User: What chemical problem does this site on the Mth938-like domain-containing protein pose for a nanobody?

Target: MLTDKPSPKIDDFRFGRIIINNKPYHHDVIIFPDHIKPNWRRKEGHMLYVEDLEEVLAYSPDKLIVGCGTFSKMKVPESTLEILKSKGINVVVQKTQEACKTYNQLKQKSNIVAALHLTC

Starting nanobody: EVQLVESGGGLVQPGGSLRLSCAASGVTSSILAMGWFRQAPGKGREFVATHLTLLGLDRTNYADSVKGRFTISRDNAGNSVYLQMNSLRAEDTAVYYCLFKIAKGSSPSDSTRYWGQGTQVTVSS

Backbone model:
Amino acid sequence: MLTDKPSPKIDDFRFGRIIINNKPYHHDVIIFPDHIKPNWRRKEGHMLYVEDLEEVLAYSPDKLIVGCGTFSKMKVPESTLEILKSKGINVVVQKTQEACKTYNQLKQKSNIVAALHLTC
Amino acid sequence: EVQLVESGGGLVQPGGSLRLSCAASGVTSSILAMGWFRQAPGKGREFVATHLTLLGLDRTNYADSVKGRFTISRDNAGNSVYLQMNSLRAEDTAVYYCLFKIAKGSSPSDSTRYWGQGTQVTVSS
Repeated sequence: MLTDKPSPKIDDFRFGRIIINNKPYHHDVIIFPDHIKPNWRRKEGHMLYVEDLEEVLAYSPDKLIVGCGTFSKMKVPESTLEILKSKGINVVVQKTQEACKTYNQLKQKSNIVAALHLTC
Repeated sequence: EVQLVESGGGLVQPGGSLRLSCAASGVTSSILAMGWFRQAPGKGREFVATHLTLLGLDRTNYADSVKGRFTISRDNAGNSVYLQMNSLRAEDTAVYYCLFKIAKGSSPSDSTRYWGQGTQVTVSS
């Protein structure tokens, strides 16, 4: 009988740096239940389009937590939210400090992914 | 009641091929996504491949570890999903689970993930 590996835990977040399972990351990340995608880049740096979330759509989580930066400079168009909803993905958009707290609180209760912008 | 049954697993030598099938029964609502995950001994369940329709177009996605070797497909009715696995390696050894994500009623924002029982794939000399 194989046991599930626990989802990654966010240990700390500061502007431009996040520590996940005791490992530091200095660029944007997506946290999946089974892996971490480092160095996540968007086609348009301040906009989150569905094309930037193709791996998230493929993973098909129940919930996506979006950290939109410390100053909310990354915007999530309504069209992106509608496409995610159409695939059964509930989306929470928060400033990244709050998104980290929400992720840690919920990661054990549902199948969730966090897409985190670490700077502005 | 939705039920998923995987089949097609077995023992194969490195470099060999297998085709997995997953048939869904009891589906009464829209299927939002179909896919395959796997779980190796001592590891968590990991993503392998997904098929979904986005804006009227079929989209397929693969984990990097299987790109170019595995192909996901479905039947015309959309109630079965397949995984063609070529050029198999020892690290592909795992129990493979199919996943269907199915809407609750008429709203896709409220959905359920259904898993099959799993089929064992063993790649060994």

Model: A binder must cover greasy helical side chains while accommodating nearby charges and the exposed backbone of adjoining loops. The structures and effects described here are computed predictions about the interface, not measurements. Mutations are always in the nanobody, and numbering runs sequentially along each chain, without an antibody scheme.

User: What do Ala33→Arg in CDR1 and Arg113→Asn in CDR3 do? Ala33 grazes target Ser60, while Arg113 hydrogen-bonds to that serine's backbone and rests against target Asn111.

Model: Predicted affinity is much lower, and no reliable binding arrangement emerges. Arginine may be too large for position 33, or asparagine too short at 113.

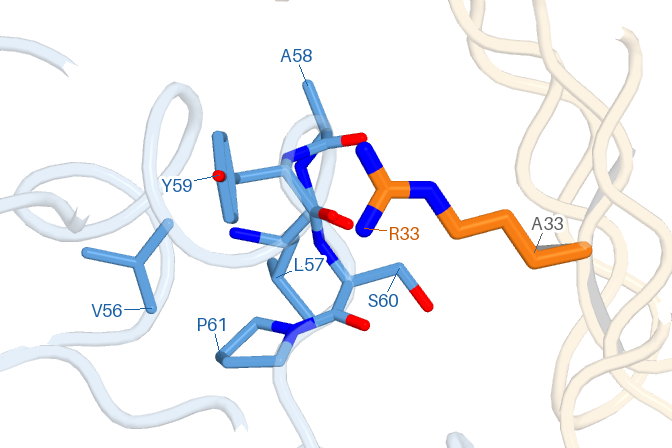
Ala33→Arg overlaid on the earlier pose near target Ala58 and Ser60, with the old side chain gray, the new one orange and target residues blue. Throughout, dashed lines are the polar contacts of just the one model drawn; the description keeps to bonds found in a majority of the models.

User: What about Lys101→Val with Pro108→Tyr, both in CDR3? Lys101 hydrogen-bonds to target Ser60 and the backbone of Pro61, Lys87 and Gly88. Pro108 touches target Ser86 and bonds backbone to backbone with Gly88.

Model: The modelled interaction gets far weaker, leaving the pose uncertain. Greasy valine may suit these polar surroundings poorly, or bulky tyrosine may disturb the loop.

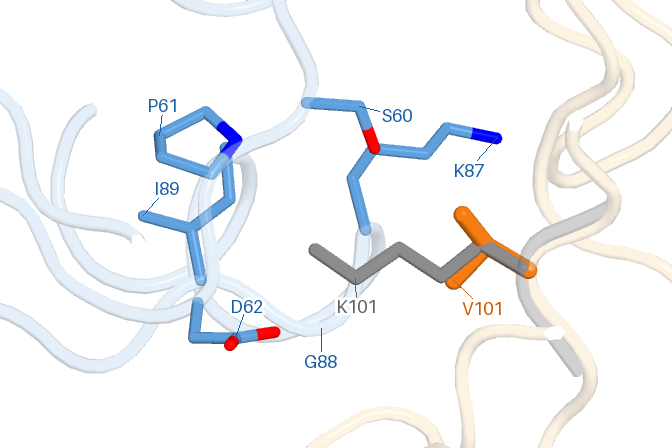
Lys101→Val overlaid on the earlier pose near target Ser60, Pro61 and Gly88.

User: And Arg59→Gly in CDR2 with Ser111→Thr in CDR3? Arg59 forms a salt bridge with target Glu54, and Ser111 brushes target Gly88.

Model: This step gives much lower predicted affinity and no dependable pose. Glycine cannot supply the salt bridge, a plausible cause, though threonine may contribute.

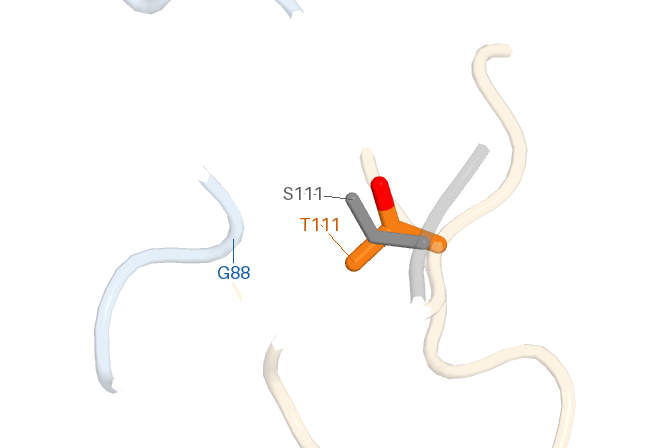
Ser111→Thr beside target Gly88.

User: Leu52 in CDR2 lies against target Leu57, and Ala103 in CDR3 has no lasting contact. How do Leu52→Phe and Ala103→Lys fare?

Model: Predicted affinity is higher, making this the best design so far. Phe52 reaches target Glu54, Leu57 and Ala58, while Lys103 finds no steady partner. Framework Arg45 gains contact with target Thr3, and Pro108 leaves target Ser86. The ring's broader coverage of the helix probably helps, although the mutations are not tested separately.

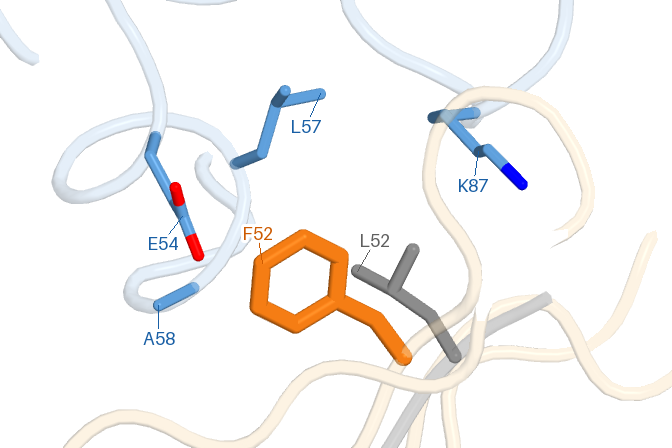
Leu52→Phe beside target Glu54, Leu57 and Ala58.

User: On that design, what about Thr50→Asp and Leu54→Ile in CDR2? Thr50 sits against target Ala58 and hydrogen-bonds to its backbone; Leu54 touches target Val50 and Leu57.

Model: The modelled interaction weakens sharply, with no trustworthy pose. Aspartate may be the problem, since burying a charge beside a backbone carbonyl is costly.

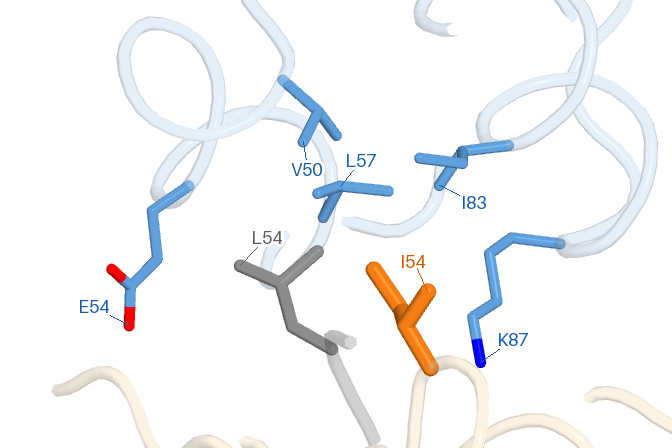
Leu54→Ile overlaid on the earlier pose near target Val50 and Leu57.

User: What of Lys101→Glu with Ser109→Val in CDR3? Lys101 has its hydrogen bonds to the target loops, and Ser109 touches target Lys85.

Model: Predicted affinity is far lower, and the placement is unreliable. Backbone carbonyls that welcome lysine would probably repel glutamate, though valine's share is unknown.

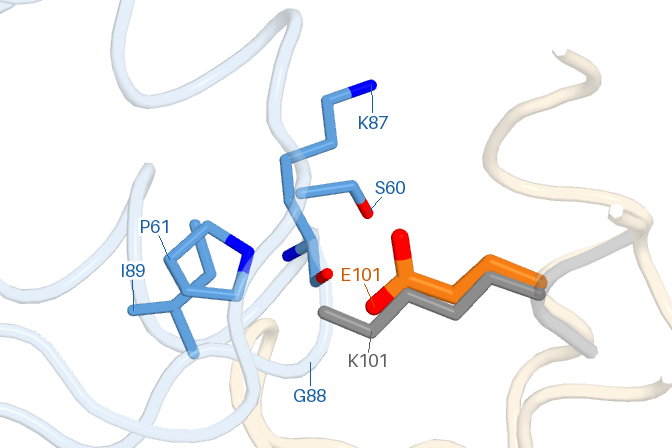
Lys101→Glu overlaid on the earlier pose near target Ser60, Pro61 and Gly88.

User: Leu32 in CDR1 leans on target Lys87, and Thr50 bonds to target Ala58. What follows from Leu32→Glu with Thr50→Phe?

Model: A much weaker modelled interaction, without a settled pose. Phenylalanine lacks threonine's hydroxyl and may crowd the helix, while glutamate gives up a greasy surface.

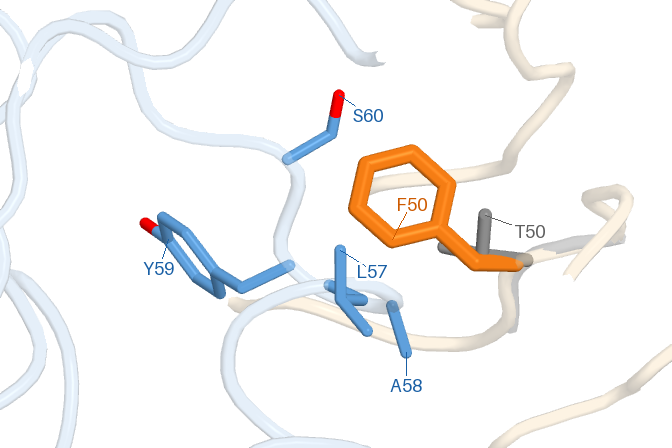
Thr50→Phe overlaid on the earlier pose near target Leu57, Ala58 and Tyr59.

User: How about Thr53→Glu in CDR2 with Ser111→Ala? Thr53's backbone hydrogen-bonds to target Lys87, and Ser111 only skims target Gly88.

Model: The modelled interaction gets stronger, and both mutations join the best design so far. Glu53 keeps the backbone bond and adds a salt bridge to target Lys87, the likeliest source of the gain. Ala111 still only skims target Gly88, and Arg45 loses a contact with target Leu2.

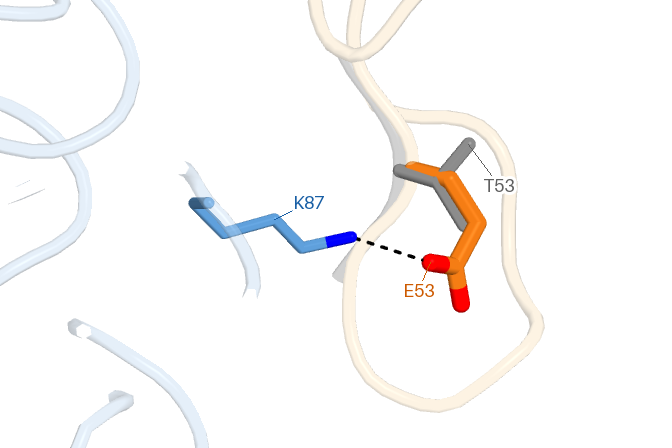
Thr53→Glu beside target Lys87.

User: What happens with Leu32→Val and Leu54→Asp? The former leucine touches target Lys87, the latter target Val50 and Leu57.

Model: Predicted affinity is much lower, and no convincing pose forms. Aspartate would put a charge against a hydrophobic patch, and valine may fall short of the lysine.

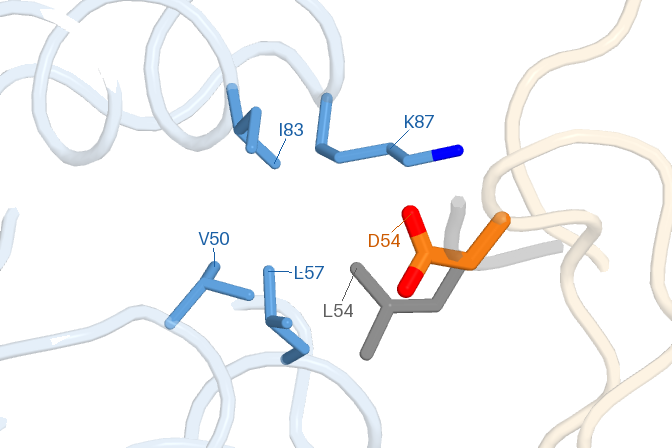
Leu54→Asp near target Val50, Leu57 and Ile83.

User: And Leu32→Asn with Glu53→Tyr? Both current residues meet target Lys87, through packing and through a salt bridge and backbone bond, respectively.

Model: Here the modelled interaction gets far weaker. Asn32 still touches target Lys87 and adds a hydrogen bond to its backbone, while Tyr53 keeps only the backbone bond. The extra hydrogen bond apparently cannot offset losing the salt bridge and leucine's greasy surface.

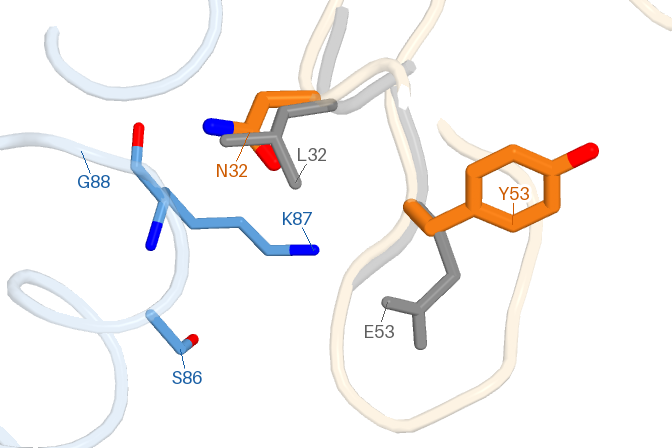
Leu32→Asn and Glu53→Tyr near target Ser86, Lys87 and Gly88.

User: Thr50 holds target Ala58, and Arg59 pairs with target Glu54. What do Thr50→Trp and Arg59→Phe do?

Model: They leave predicted affinity far lower and the pose in doubt. Neither ring is likely to reproduce the polar contact it replaces, and tryptophan may not fit.

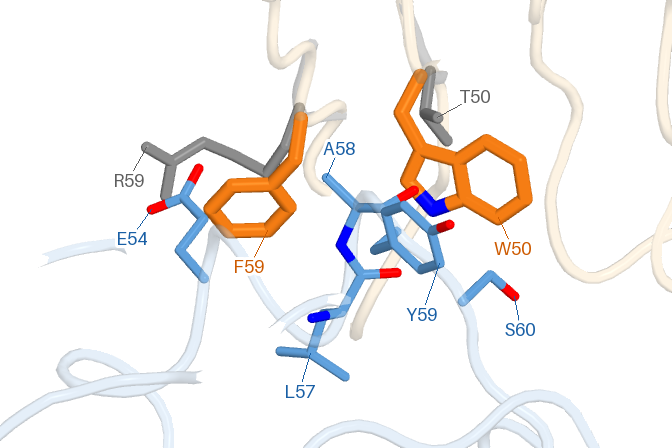
Thr50→Trp and Arg59→Phe overlaid on the earlier pose near target Glu54 and Ala58.

User: What about Ala33→Val with Pro108→Ser? Ala33 just reaches target Ser60, and Pro108 now rests on target Lys85.

Model: Predicted affinity is higher, so this becomes the best design so far. Val33 settles against target Ser60, whereas Ser108 has no persistent contact. Valine plausibly fills a small gap without arginine's bulk, though removing proline could also help the loop.

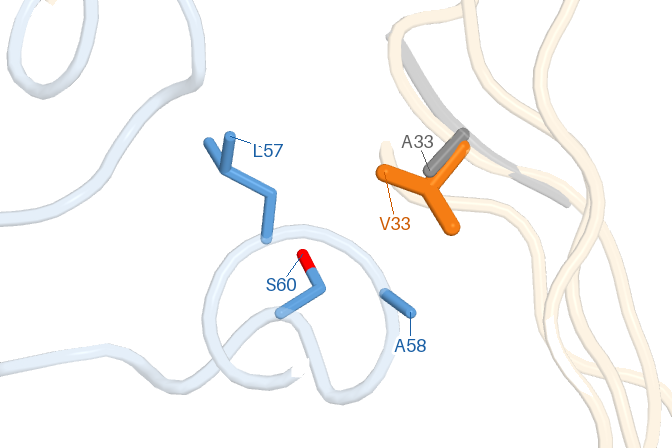
Ala33→Val beside target Leu57, Ala58 and Ser60.

User: How do Leu32→Thr and Lys101→Asp fare? Leu32 still meets target Lys87, and Lys101 still bonds to target Ser60 and the nearby backbone.

Model: The modelled interaction is much weaker, with no credible pose. Like glutamate, aspartate probably clashes electrostatically with the carbonyls, and threonine offers less packing surface than leucine.

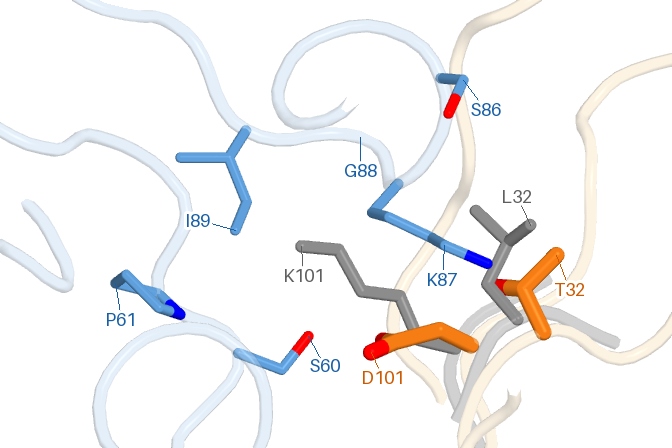
Lys101→Asp and Leu32→Thr overlaid on the earlier pose near target Ser60, Lys87 and Gly88.

User: And Leu54→Ile with Lys101→Ser? Leu54 covers target Val50 and Leu57, while Lys101 links the target's Ser60 and Gly88 loops.

Model: Predicted affinity is essentially unchanged, and neither mutation is kept. Ile54 retains leucine's contacts and adds target Glu51, while Ser101 only grazes target Ser60 and Lys87. Arg113 gains a hydrogen bond and packing with target Ser60, Leu55 reaches target Val50, and Ser109 leaves target Lys85. The gains may compensate, so lysine's bonds are not indispensable here. Isoleucine being tolerated also points toward Thr50→Asp as the earlier difficulty.

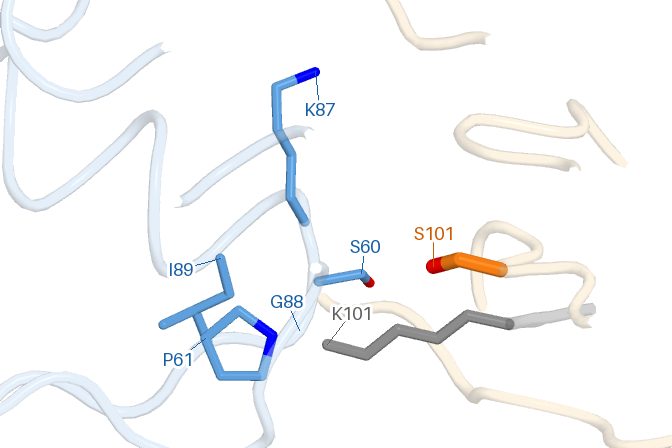
Lys101→Ser near target Ser60, Pro61 and Lys87.

User: What about Phe52→Leu with Arg113→Tyr? Phe52 spans target Glu54, Leu57 and Ala58. Arg113 bonds to target Ser60's backbone and now forms a salt bridge with target Asp62.

Model: The modelled interaction gets much weaker. Leu52 keeps only target Ala58. Tyr113 touches target Leu2 and hydrogen-bonds to Asp62 and the backbone from Ser60 to Asp62. Leu54 shifts from target Val50 to Glu54, Leu55 reaches target Val50, and Phe37 meets target Leu2. Reduced helix coverage and the lost salt bridge may outweigh these additions.

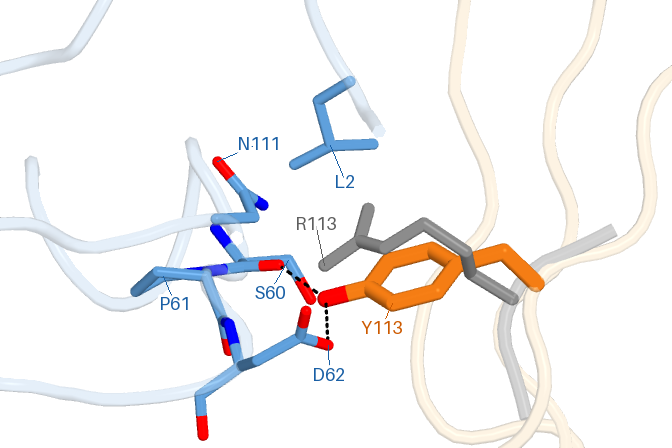
Arg113→Tyr near target Leu2, Ser60, Pro61 and Asp62.

User: Which design comes out best overall?

Model: The one carrying Ala33→Val, Leu52→Phe, Thr53→Glu, Ala103→Lys, Pro108→Ser and Ser111→Ala. Its predicted affinity is far higher than the starting nanobody's, and its interface is modelled with confidence.

Final nanobody: EVQLVESGGGLVQPGGSLRLSCAASGVTSSILVMGWFRQAPGKGREFVATHFELLGLDRTNYADSVKGRFTISRDNAGNSVYLQMNSLRAEDTAVYYCLFKIKKGSSSSDATRYWGQGTQVTVSS

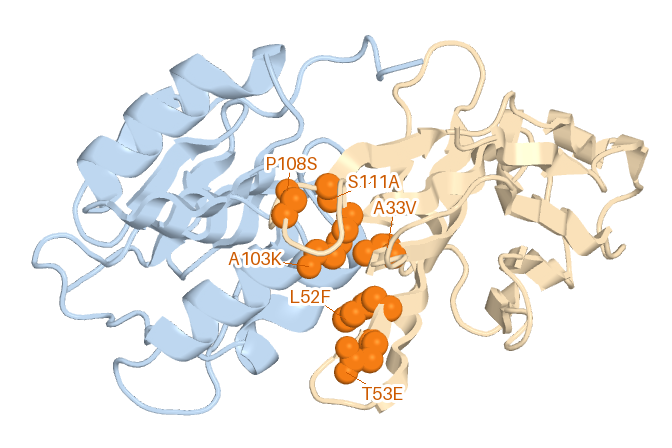
The final complex, with the target pale blue, the nanobody pale orange and the mutated side chains as orange spheres.

User: So what does this target want from a binder?

Model: The predictions favor hydrophobic coverage of the target's Val50, Leu57 and Ala58, with an aromatic ring at binder position 52 and leucine or isoleucine at 54. Framework Phe37 and Phe47 extend that coverage to target Tyr59. Small Thr50 suits target Ala58, Val33 fits against target Ser60, and Leu32 supports target Lys87.

Around this core, they favor complementary charges: binder Glu53 with target Lys87, Arg59 with target Glu54, and Arg113 with target Asp62. Lysine at binder position 101 suits the target's loop backbone, although serine is tolerated alongside Ile54.

They disfavor acids at binder positions 50, 54 and 101, large side chains at 33 and 50, shorter or polar replacements for Leu32, and giving up the salt bridges. Because every step pairs mutations, these individual preferences remain inferences.